# Editing a minibinder against a beta-lactamase hydrolase-like protein

Target sequence: MNRFKRLNSEIAVSPQLSVEDVKEAARQGFRYIINNRPDGESPNQPAGSVIEAAAKEEGLGYIAIPVRAGGLDEKAVVAMAETLKKADKPILAYCFSGTRSAFLWALASAATGESEADILFAEAANAGYDLSPIMALVDSLSESAQAK

Starting binder sequence: SEEELSEEEREKLEIKLFKKVSKEVVKLFRKLKREEGGSGEGSSESSNMELFFRLIREWNKKVRKYWRQFQ

This is the structural model for those sequences.
């Protein structure tokens, strides 16, 4: 079962991971887990610490960069941009459905000038994620970063 | 707090909220860009990152405002 939705060769996004999903990610060659889901969003949600322990057992890196429902935190975008740059690839990022992870990836990538908006939209669409809710913001950030 | 939305319902509300807020934030972004570029005020003192962080803070404020209204 391929729950990991590849955005490009360096990163995939996913719905909530289980411990078994972390083992599968390791078998598929992922090197780093980004947890974008705040603890306690649902009663049966694995704690981030459980996923972190599973990642460490498999030799994967791990960071929690929680993105609250509908919120964009300046610190989260900065942390995401830094992690996308420094972490061993490929990276697997997750939240409830992968949508927040994909949105955060797109915003961080656009803000740093690492990728053009058209590429980000195409990569997200190929992975099954619709960036239209944030499209104008991604465009604007990409234009601003490029106009340096 | 006693009424719990399903995870799917929460996801739908988040997407609606992002769409609503995105329209408002983009209008602010375009206004700020016009003022920065059209007034002759160079970008030398204001960095593109500073503009970006202002927009993220405004986005977050609007999301929190509307999110409370959706709940």
């Amino acid at each position: 079962m391929n729950r990991f939705k590849r955005l490009n060769s360096e990163i995939a996004v996913s719905p909530q991971l289980s411990v078994e999903d972390v083992k599968e990610a390791a078998r598929q060659g992922f090197r780093y887990i980004i947890n974008n889901r705040p603890d306690g969003e649902s009663p049966n949600q694995p704690a981030g610490s459980v996923i972190e322990a599973a990642a460490k057992e498999e030799g994967l890196g791990y960071i929690a960069i929680p993105v609250r429902a509908g919120g964009l935190d300046e610190k989260a975008v900065v942390a995401m941009a830094e992690t996308l740059k420094k972490a061993d690839k490929p990276i697997l990022a997750y939240c409830f459905s992968g949508t927040r992870s994909a949105f955060l990836w797109a915003l961080a990538s656009a803000a740093t000038g690492e990728s053009e908006a058209d590429i980000l939209f195409a990569e997200a669409a190929n992975a099954g994620y619709d960036l239209s809710p944030i499209m104008a913001l991604v465009d604007s950030l990409s234009e601003s970063a490029q106009a340096k | 707090s006693e009424e719990e939305l399903s995870e799917e319902e929460r996801e739908k509300l988040e997407i609606k909220l992002f769409k609503k807020v995105s329209k408002e934030v983009v209008k602010l972004f375009r206004k700020l860009k016009r003022e920065e570029g059209g007034s002759g005020e160079g970008s030398s003192e204001s960095s593109n990152m500073e503009l970006f962080f202002r927009l993220i803070r405004e986005w977050n404020k609007k999301v929190r405002k509307y999110w409370r209204q959706f709940q």

The target is a phosphatase-like domain-containing protein from Sphingomonadales. The binder's two helices cover target loops around Gly70, Phe96 and Pro133, along with helical residues such as Glu74, Phe103 and Leu137.

All complexes here are computer models, so every outcome is a prediction rather than a measurement. Each mutant is compared with the baseline, the best design so far, and replaces it only by coming out ahead.

## 1. I56R

Problem: What does I56R do in helix 2?

Solution: It is predicted to be damaging. Binder Ile56 packs against target Leu72, Asp73 and Glu74, while the mutant has no reliable pose. Despite the nearby acids, the spot may suit a compact nonpolar group better than a long, charged one.

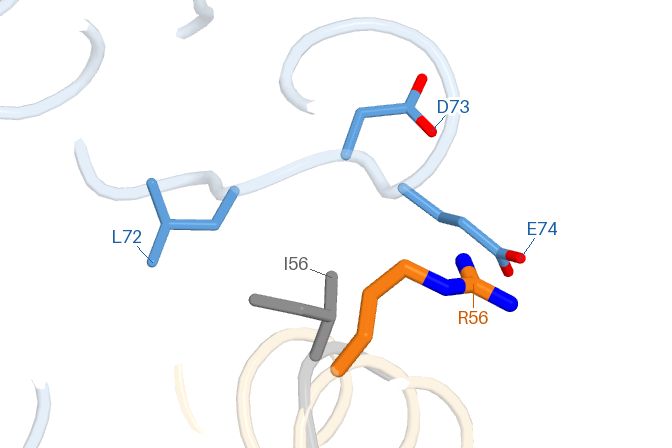
I56R overlaid on the baseline pose, with the old side chain gray, the new one orange, and target Leu72, Asp73 and Glu74 blue. The close-ups each come from a single predicted structure, whose polar contacts are dashed; some don't hold up in repeat predictions, and the text doesn't count them.

## 2. F52L

Problem: How does F52L fare in helix 2?

Solution: Predicted binding is essentially unchanged. Binder Phe52 rests on target Val77 and Leu141. Leucine keeps the hydrophobic character, but its placement is uncertain, so the tie deserves caution.

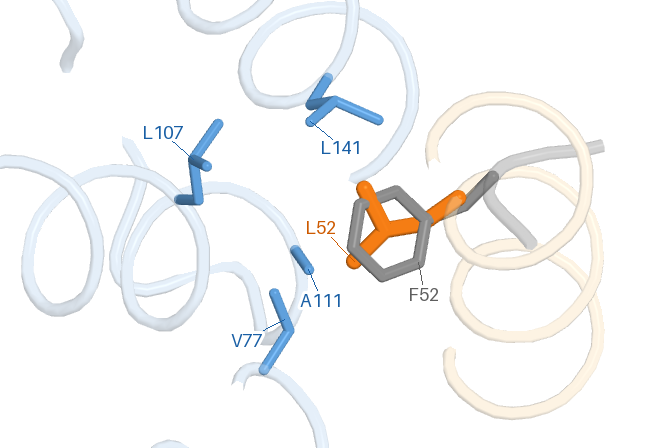
F52L with target Val77, Leu107, Ala111 and Leu141.

## 3. W59F

Problem: What follows from W59F in helix 2?

Solution: The mutant comes out ahead in the prediction and becomes the baseline. Binder Phe59 keeps tryptophan's contacts with target Leu72 and Leu137 but gives up Ile134. The smaller ring may let helix 1 settle, since binder Glu14, Ile15 and Phe18 gain packing on target Gly70, Pro133 and Leu72, respectively.

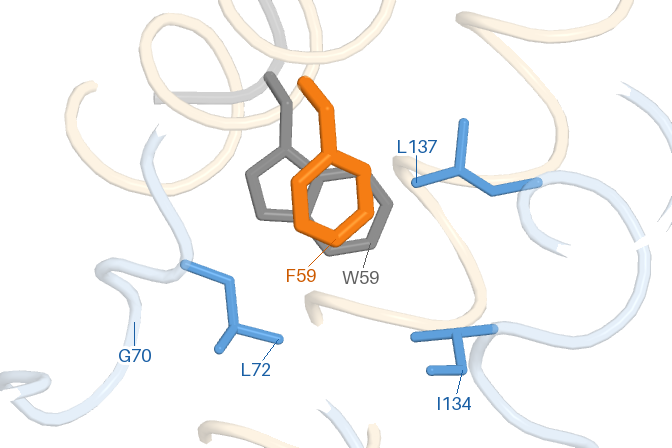
W59F with target Gly70, Leu72, Ile134 and Leu137.

## 4. E11Q, F52Y, R57E

Problem: How do E11Q, F52Y and R57E act together?

Solution: Predicted binding is sharply reduced, with no dependable pose. In the baseline, binder Glu11 hydrogen-bonds to target Ser97 and Thr99, binder Phe52 fills a hydrophobic patch, and binder Arg57 forms a salt bridge with target Glu74. Reversing that charge could cause repulsion, but no edit can be singled out.

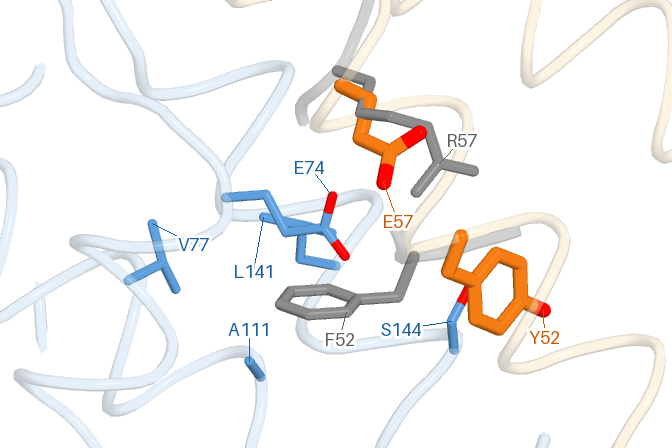
F52Y and R57E overlaid on the baseline pose, near target Glu74, Val77, Ala111 and Leu141.

## 5. S22N

Problem: What does S22N do in helix 1?

Solution: It is predicted to be advantageous and joins the baseline. Binder Ser22 hydrogen-bonds to the backbone of target Leu137. Asparagine bonds to the backbones of target Met135, Ala136 and Leu137, and packs on Pro133, Ile134 and Ala136. Its amide probably satisfies exposed backbone groups where a target helix begins.

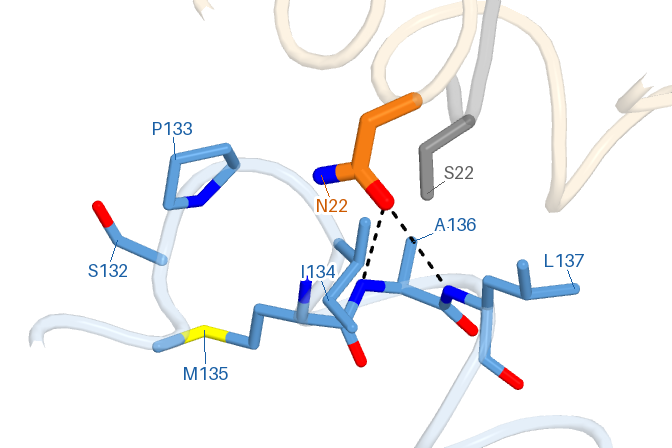
S22N with target residues Ser132 through Leu137.

## 6. F18M

Problem: What happens with F18M in helix 1?

Solution: The edit is predicted to be tolerated, without gain. Binder Met18 retains target Leu72 and Phe103 but loses the ring's contacts with Gly70, Pro133 and Ile134. Hydrophobic contact with the first two may suffice.

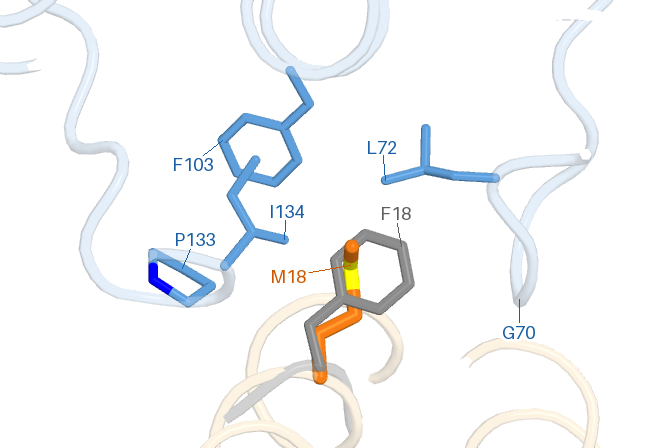
F18M with target Gly70, Leu72, Phe103, Pro133 and Ile134.

## 7. S44T

Problem: What is the effect of S44T in the binder's loop?

Solution: The prediction is level with the baseline. Neither serine nor threonine makes lasting contact with the target, so the added methyl probably matters little.

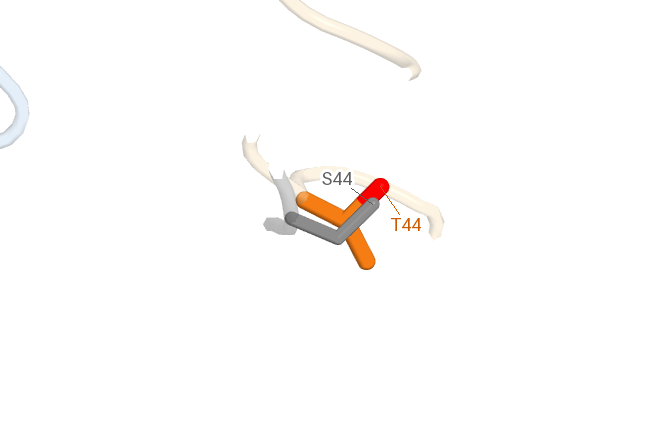
S44T, with no target residue close enough to draw.

## 8. F29A

Problem: How does F29A fare in helix 1?

Solution: Predicted binding stays about the same. Binder Phe29 lies against target Ser140, which alanine only grazes. A large ring on a small polar residue apparently contributes little.

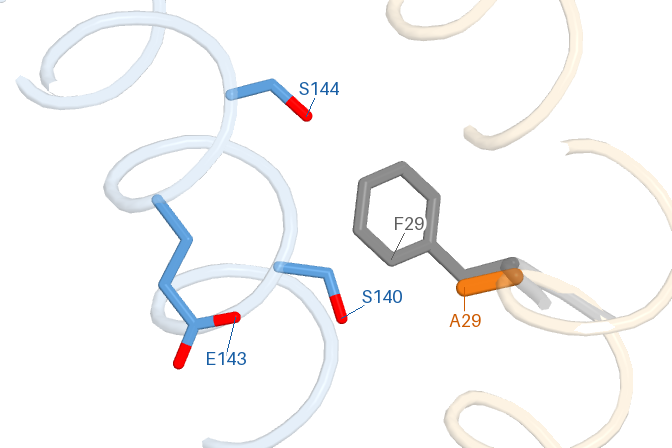
F29A with target Ser140, Glu143 and Ser144.

## 9. W67Y

Problem: What does W67Y do near the binder's end?

Solution: It is predicted to be tolerated, though no better. Binder Trp67 covers target Ala69 and Gly70, whereas tyrosine just brushes Gly70. This edge contact seems dispensable.

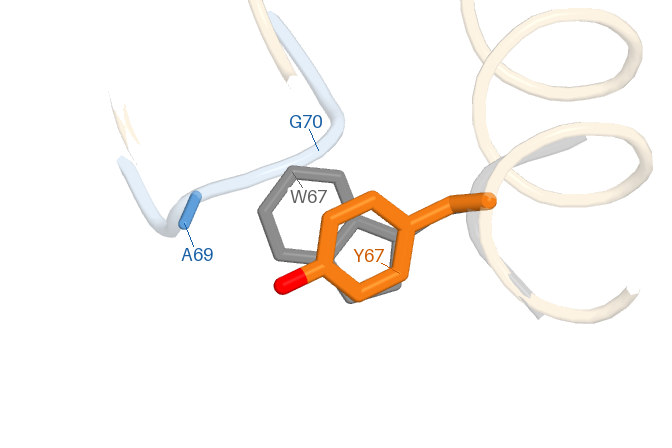
W67Y with target Ala69 and Gly70.

## 10. E11H, I15Q, F29N

Problem: What results from E11H, I15Q and F29N in helix 1?

Solution: The mutant falls far behind in the prediction. Binder His11 trades a hydrogen bond with target Ser97 for packing on Thr99. Binder Gln15 hardly reaches target Phe103 and Pro133, where isoleucine packs, and binder Asn29 skims target Ser140. Since F29A is tolerated, the first two edits are likelier causes.

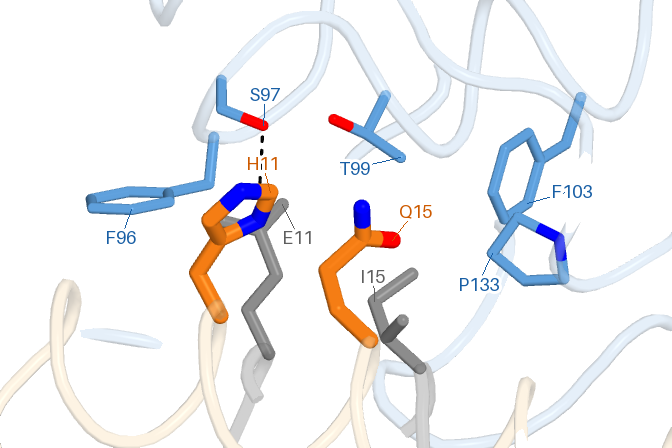
E11H and I15Q with target Phe96, Ser97, Thr99, Phe103 and Pro133.

## 11. F53L

Problem: How does F53L fare in helix 2?

Solution: Predicted binding is improved, and the edit is carried forward. Both binder side chains pack on target Glu74 and Val78, so the contacts do not explain the gain.

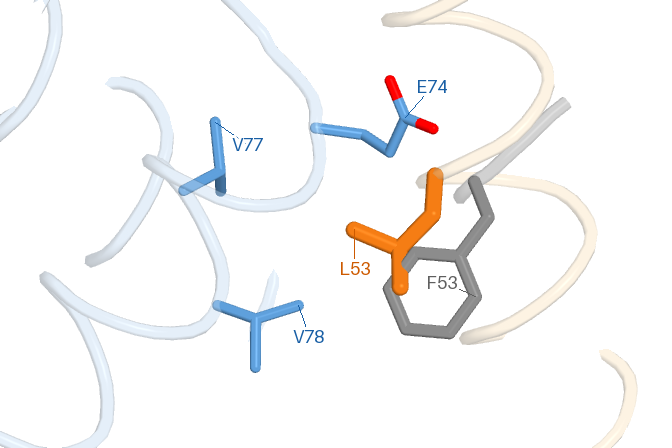
F53L with target Glu74, Val77 and Val78.

## 12. E11L, K19F, N22F

Problem: What do E11L, K19F and N22F do in helix 1?

Solution: Together they are predicted to be severely damaging, and no trustworthy pose emerges. The new side chains cannot make binder Glu11's hydrogen bonds to target Ser97 and Thr99, or binder Asn22's to the target backbone. Binder Lys19, on target Pro133, also becomes a ring. Lost polar bonds are a plausible cause.

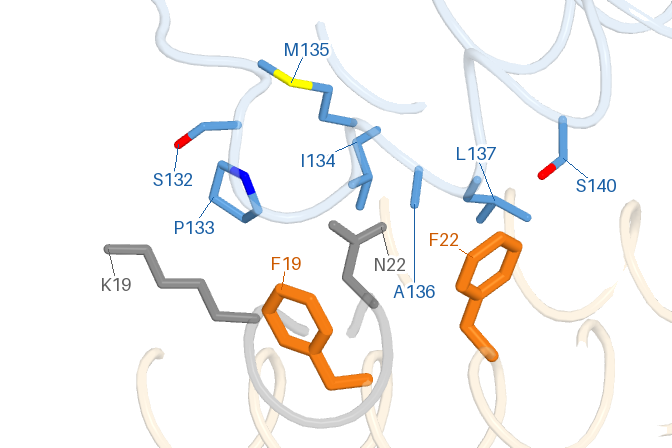
N22F and K19F overlaid on the baseline pose, near target Ser132 through Leu137.

## 13. E14P

Problem: What follows from E14P in helix 1?

Solution: The mutant comes out far behind in the prediction, with its position unresolved. Binder Glu14 packs on target Ala69 and Gly70 and hydrogen-bonds to the latter's backbone. Proline cannot make that bond and probably distorts the helix too.

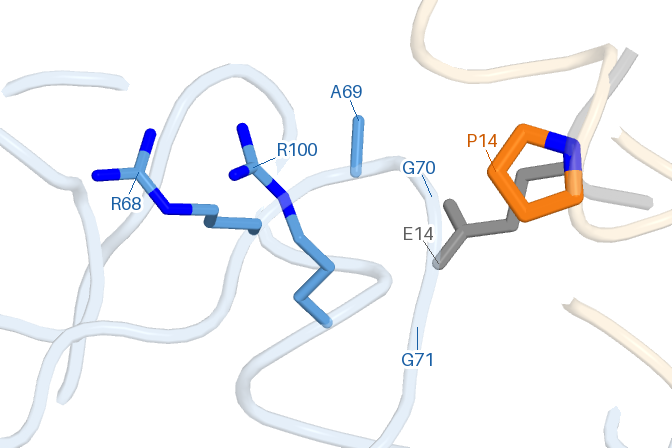
E14P with target Arg68, Ala69, Gly70, Gly71 and Arg100.

## 14. F59Y

Problem: What happens with F59Y in helix 2?

Solution: Predicted binding is greatly reduced, and the model finds no convincing pose. Binder Phe59 packs on target Leu137. Because the larger tryptophan also fits here, the trouble is probably a hydroxyl in nonpolar surroundings rather than size alone.

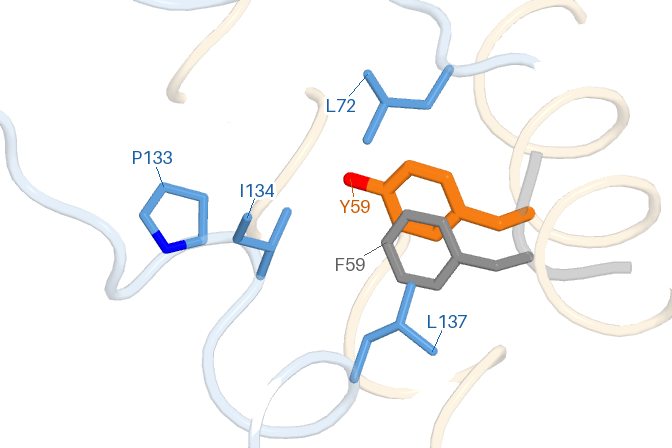
F59Y with target Leu72, Pro133, Ile134 and Leu137.

## 15. K19R, N48L, I56V

Problem: How do K19R, N48L and I56V act together?

Solution: They are predicted to be advantageous, and all enter the baseline. Binder Arg19 keeps lysine's packing on target Pro133 and adds a salt bridge to Asp130 and a hydrogen bond to Ser132. Binder Leu48 grazes target Leu141, where asparagine has no lasting contact. Binder Val56 keeps target Glu74 but loses Val77 and Leu141. Arginine's new bonds could explain the gain, though no mutant isolates them.

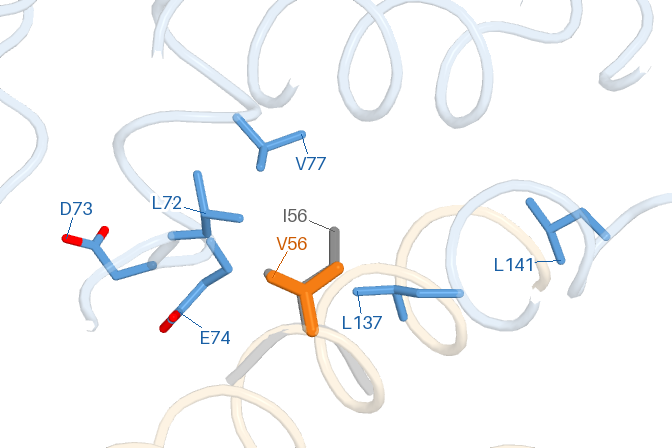
I56V with target Leu72, Glu74, Val77 and Leu141.

## 16. E7D, L48F, F59L

Problem: What results from E7D, L48F and F59L?

Solution: The prediction puts this mutant far behind, without a reliable pose. Shortening binder Glu7 may break its salt bridge with target Arg100, and binder Leu59 may pack less well than a ring on target Leu137. Binder Phe48 adds bulk near target Leu141. Their separate effects are unknown.

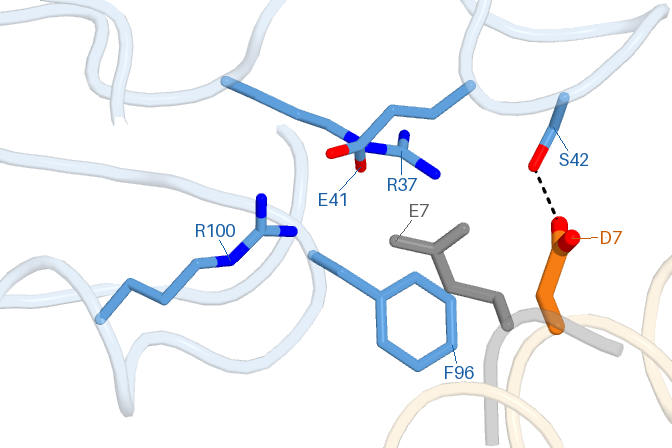
E7D with target Arg37, Glu41, Ser42, Phe96 and Arg100.

## 17. I15Q, N22F, V25I

Problem: What do I15Q, N22F and V25I do in helix 1?

Solution: The combination is predicted to be strongly damaging and cannot be placed with confidence. Binder position 15 turns polar beside target Phe103 and Pro133, position 22 loses its amide, and position 25 grows against target Ala136 and Leu137. I15Q and N22F each appear in another mutant that falls far behind, which suggests, without proving, that they contribute.

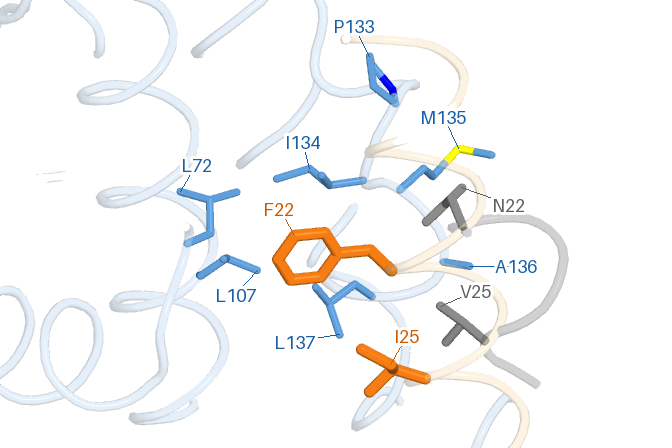
N22F and V25I overlaid on the baseline pose, near target Pro133 through Leu137.

## 18. F18M

Problem: How does F18M fare on the present baseline?

Solution: Predicted binding is again unchanged. Binder Met18 holds target Leu72 and Phe103 while releasing Pro133 and Ile134. New hydrogen bonds from binder Asn22 and Asn60 to the backbones of target Ser132 and Gly71 may compensate.

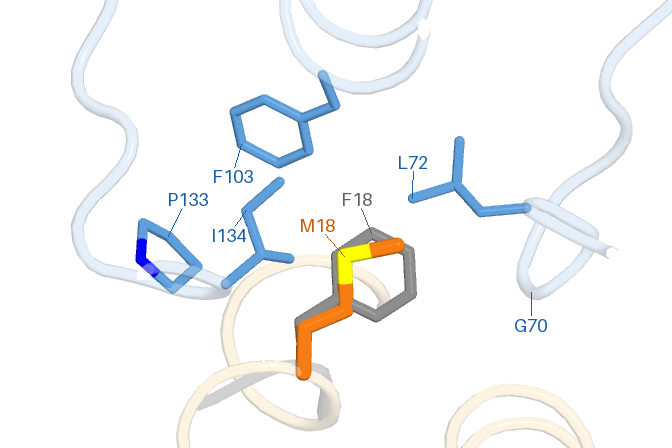
F18M with target Gly70, Leu72, Phe103, Pro133 and Ile134.

## 19. V63F

Problem: What is the effect of V63F in helix 2?

Solution: Predicted binding is markedly reduced. Binder Val63 touches target Gly70, and phenylalanine reaches Gly71 as well. However, binder Glu14 loses its packing and hydrogen bond with Gly70, suggesting that the ring crowds this loop.

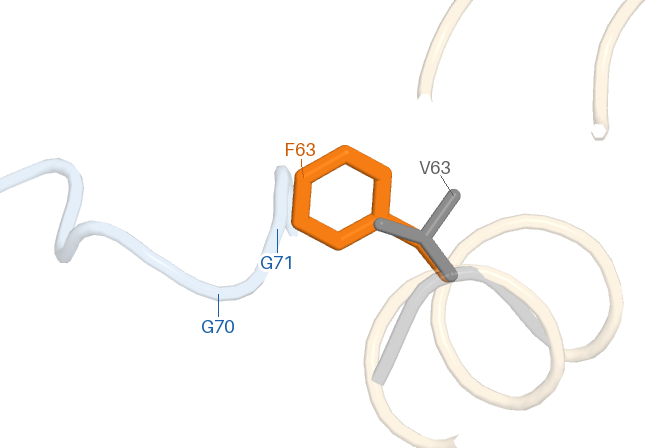
V63F with target Gly70 and Gly71.

## What the predictions favor

The best design carries K19R, S22N, N48L, F53L, I56V and W59F. It has a confidently modeled interface and comes out far ahead of the start in the prediction.

Final binder sequence: SEEELSEEEREKLEIKLFRKVNKEVVKLFRKLKREEGGSGEGSSESSLMELFLRLVREFNKKVRKYWRQFQ

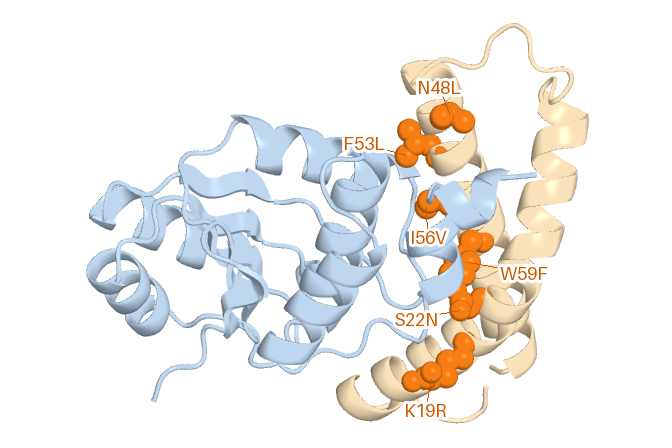
The final complex, with the target pale blue, the binder pale orange and the changed side chains as orange spheres.

The predictions favor a hydrophobic center facing target Leu72, Phe103, Pro133 and Leu137. On the binder, that means Phe59, Phe or Met at 18, and probably Ile15. Nonpolar Phe52, Leu53 and Val56 extend it toward target Val77 and Leu141, and compact Val63 suits target Gly70.

Around that center, they favor binder Asn22 against the target's Met135 to Leu137 backbone, and binder Glu14 against Gly70. Less certain, because they change only in combinations, are binder Glu7, Glu11, Arg19 and Arg57, which pair with target Arg100, Ser97, Asp130 and Glu74, respectively. Binder positions 29, 44 and 67 accept some change.

The models argue against proline at binder position 14, arginine at 56, tyrosine at 59 and phenylalanine at 63, and more tentatively against glutamine at 15 or nonpolar replacements at 11 and 22.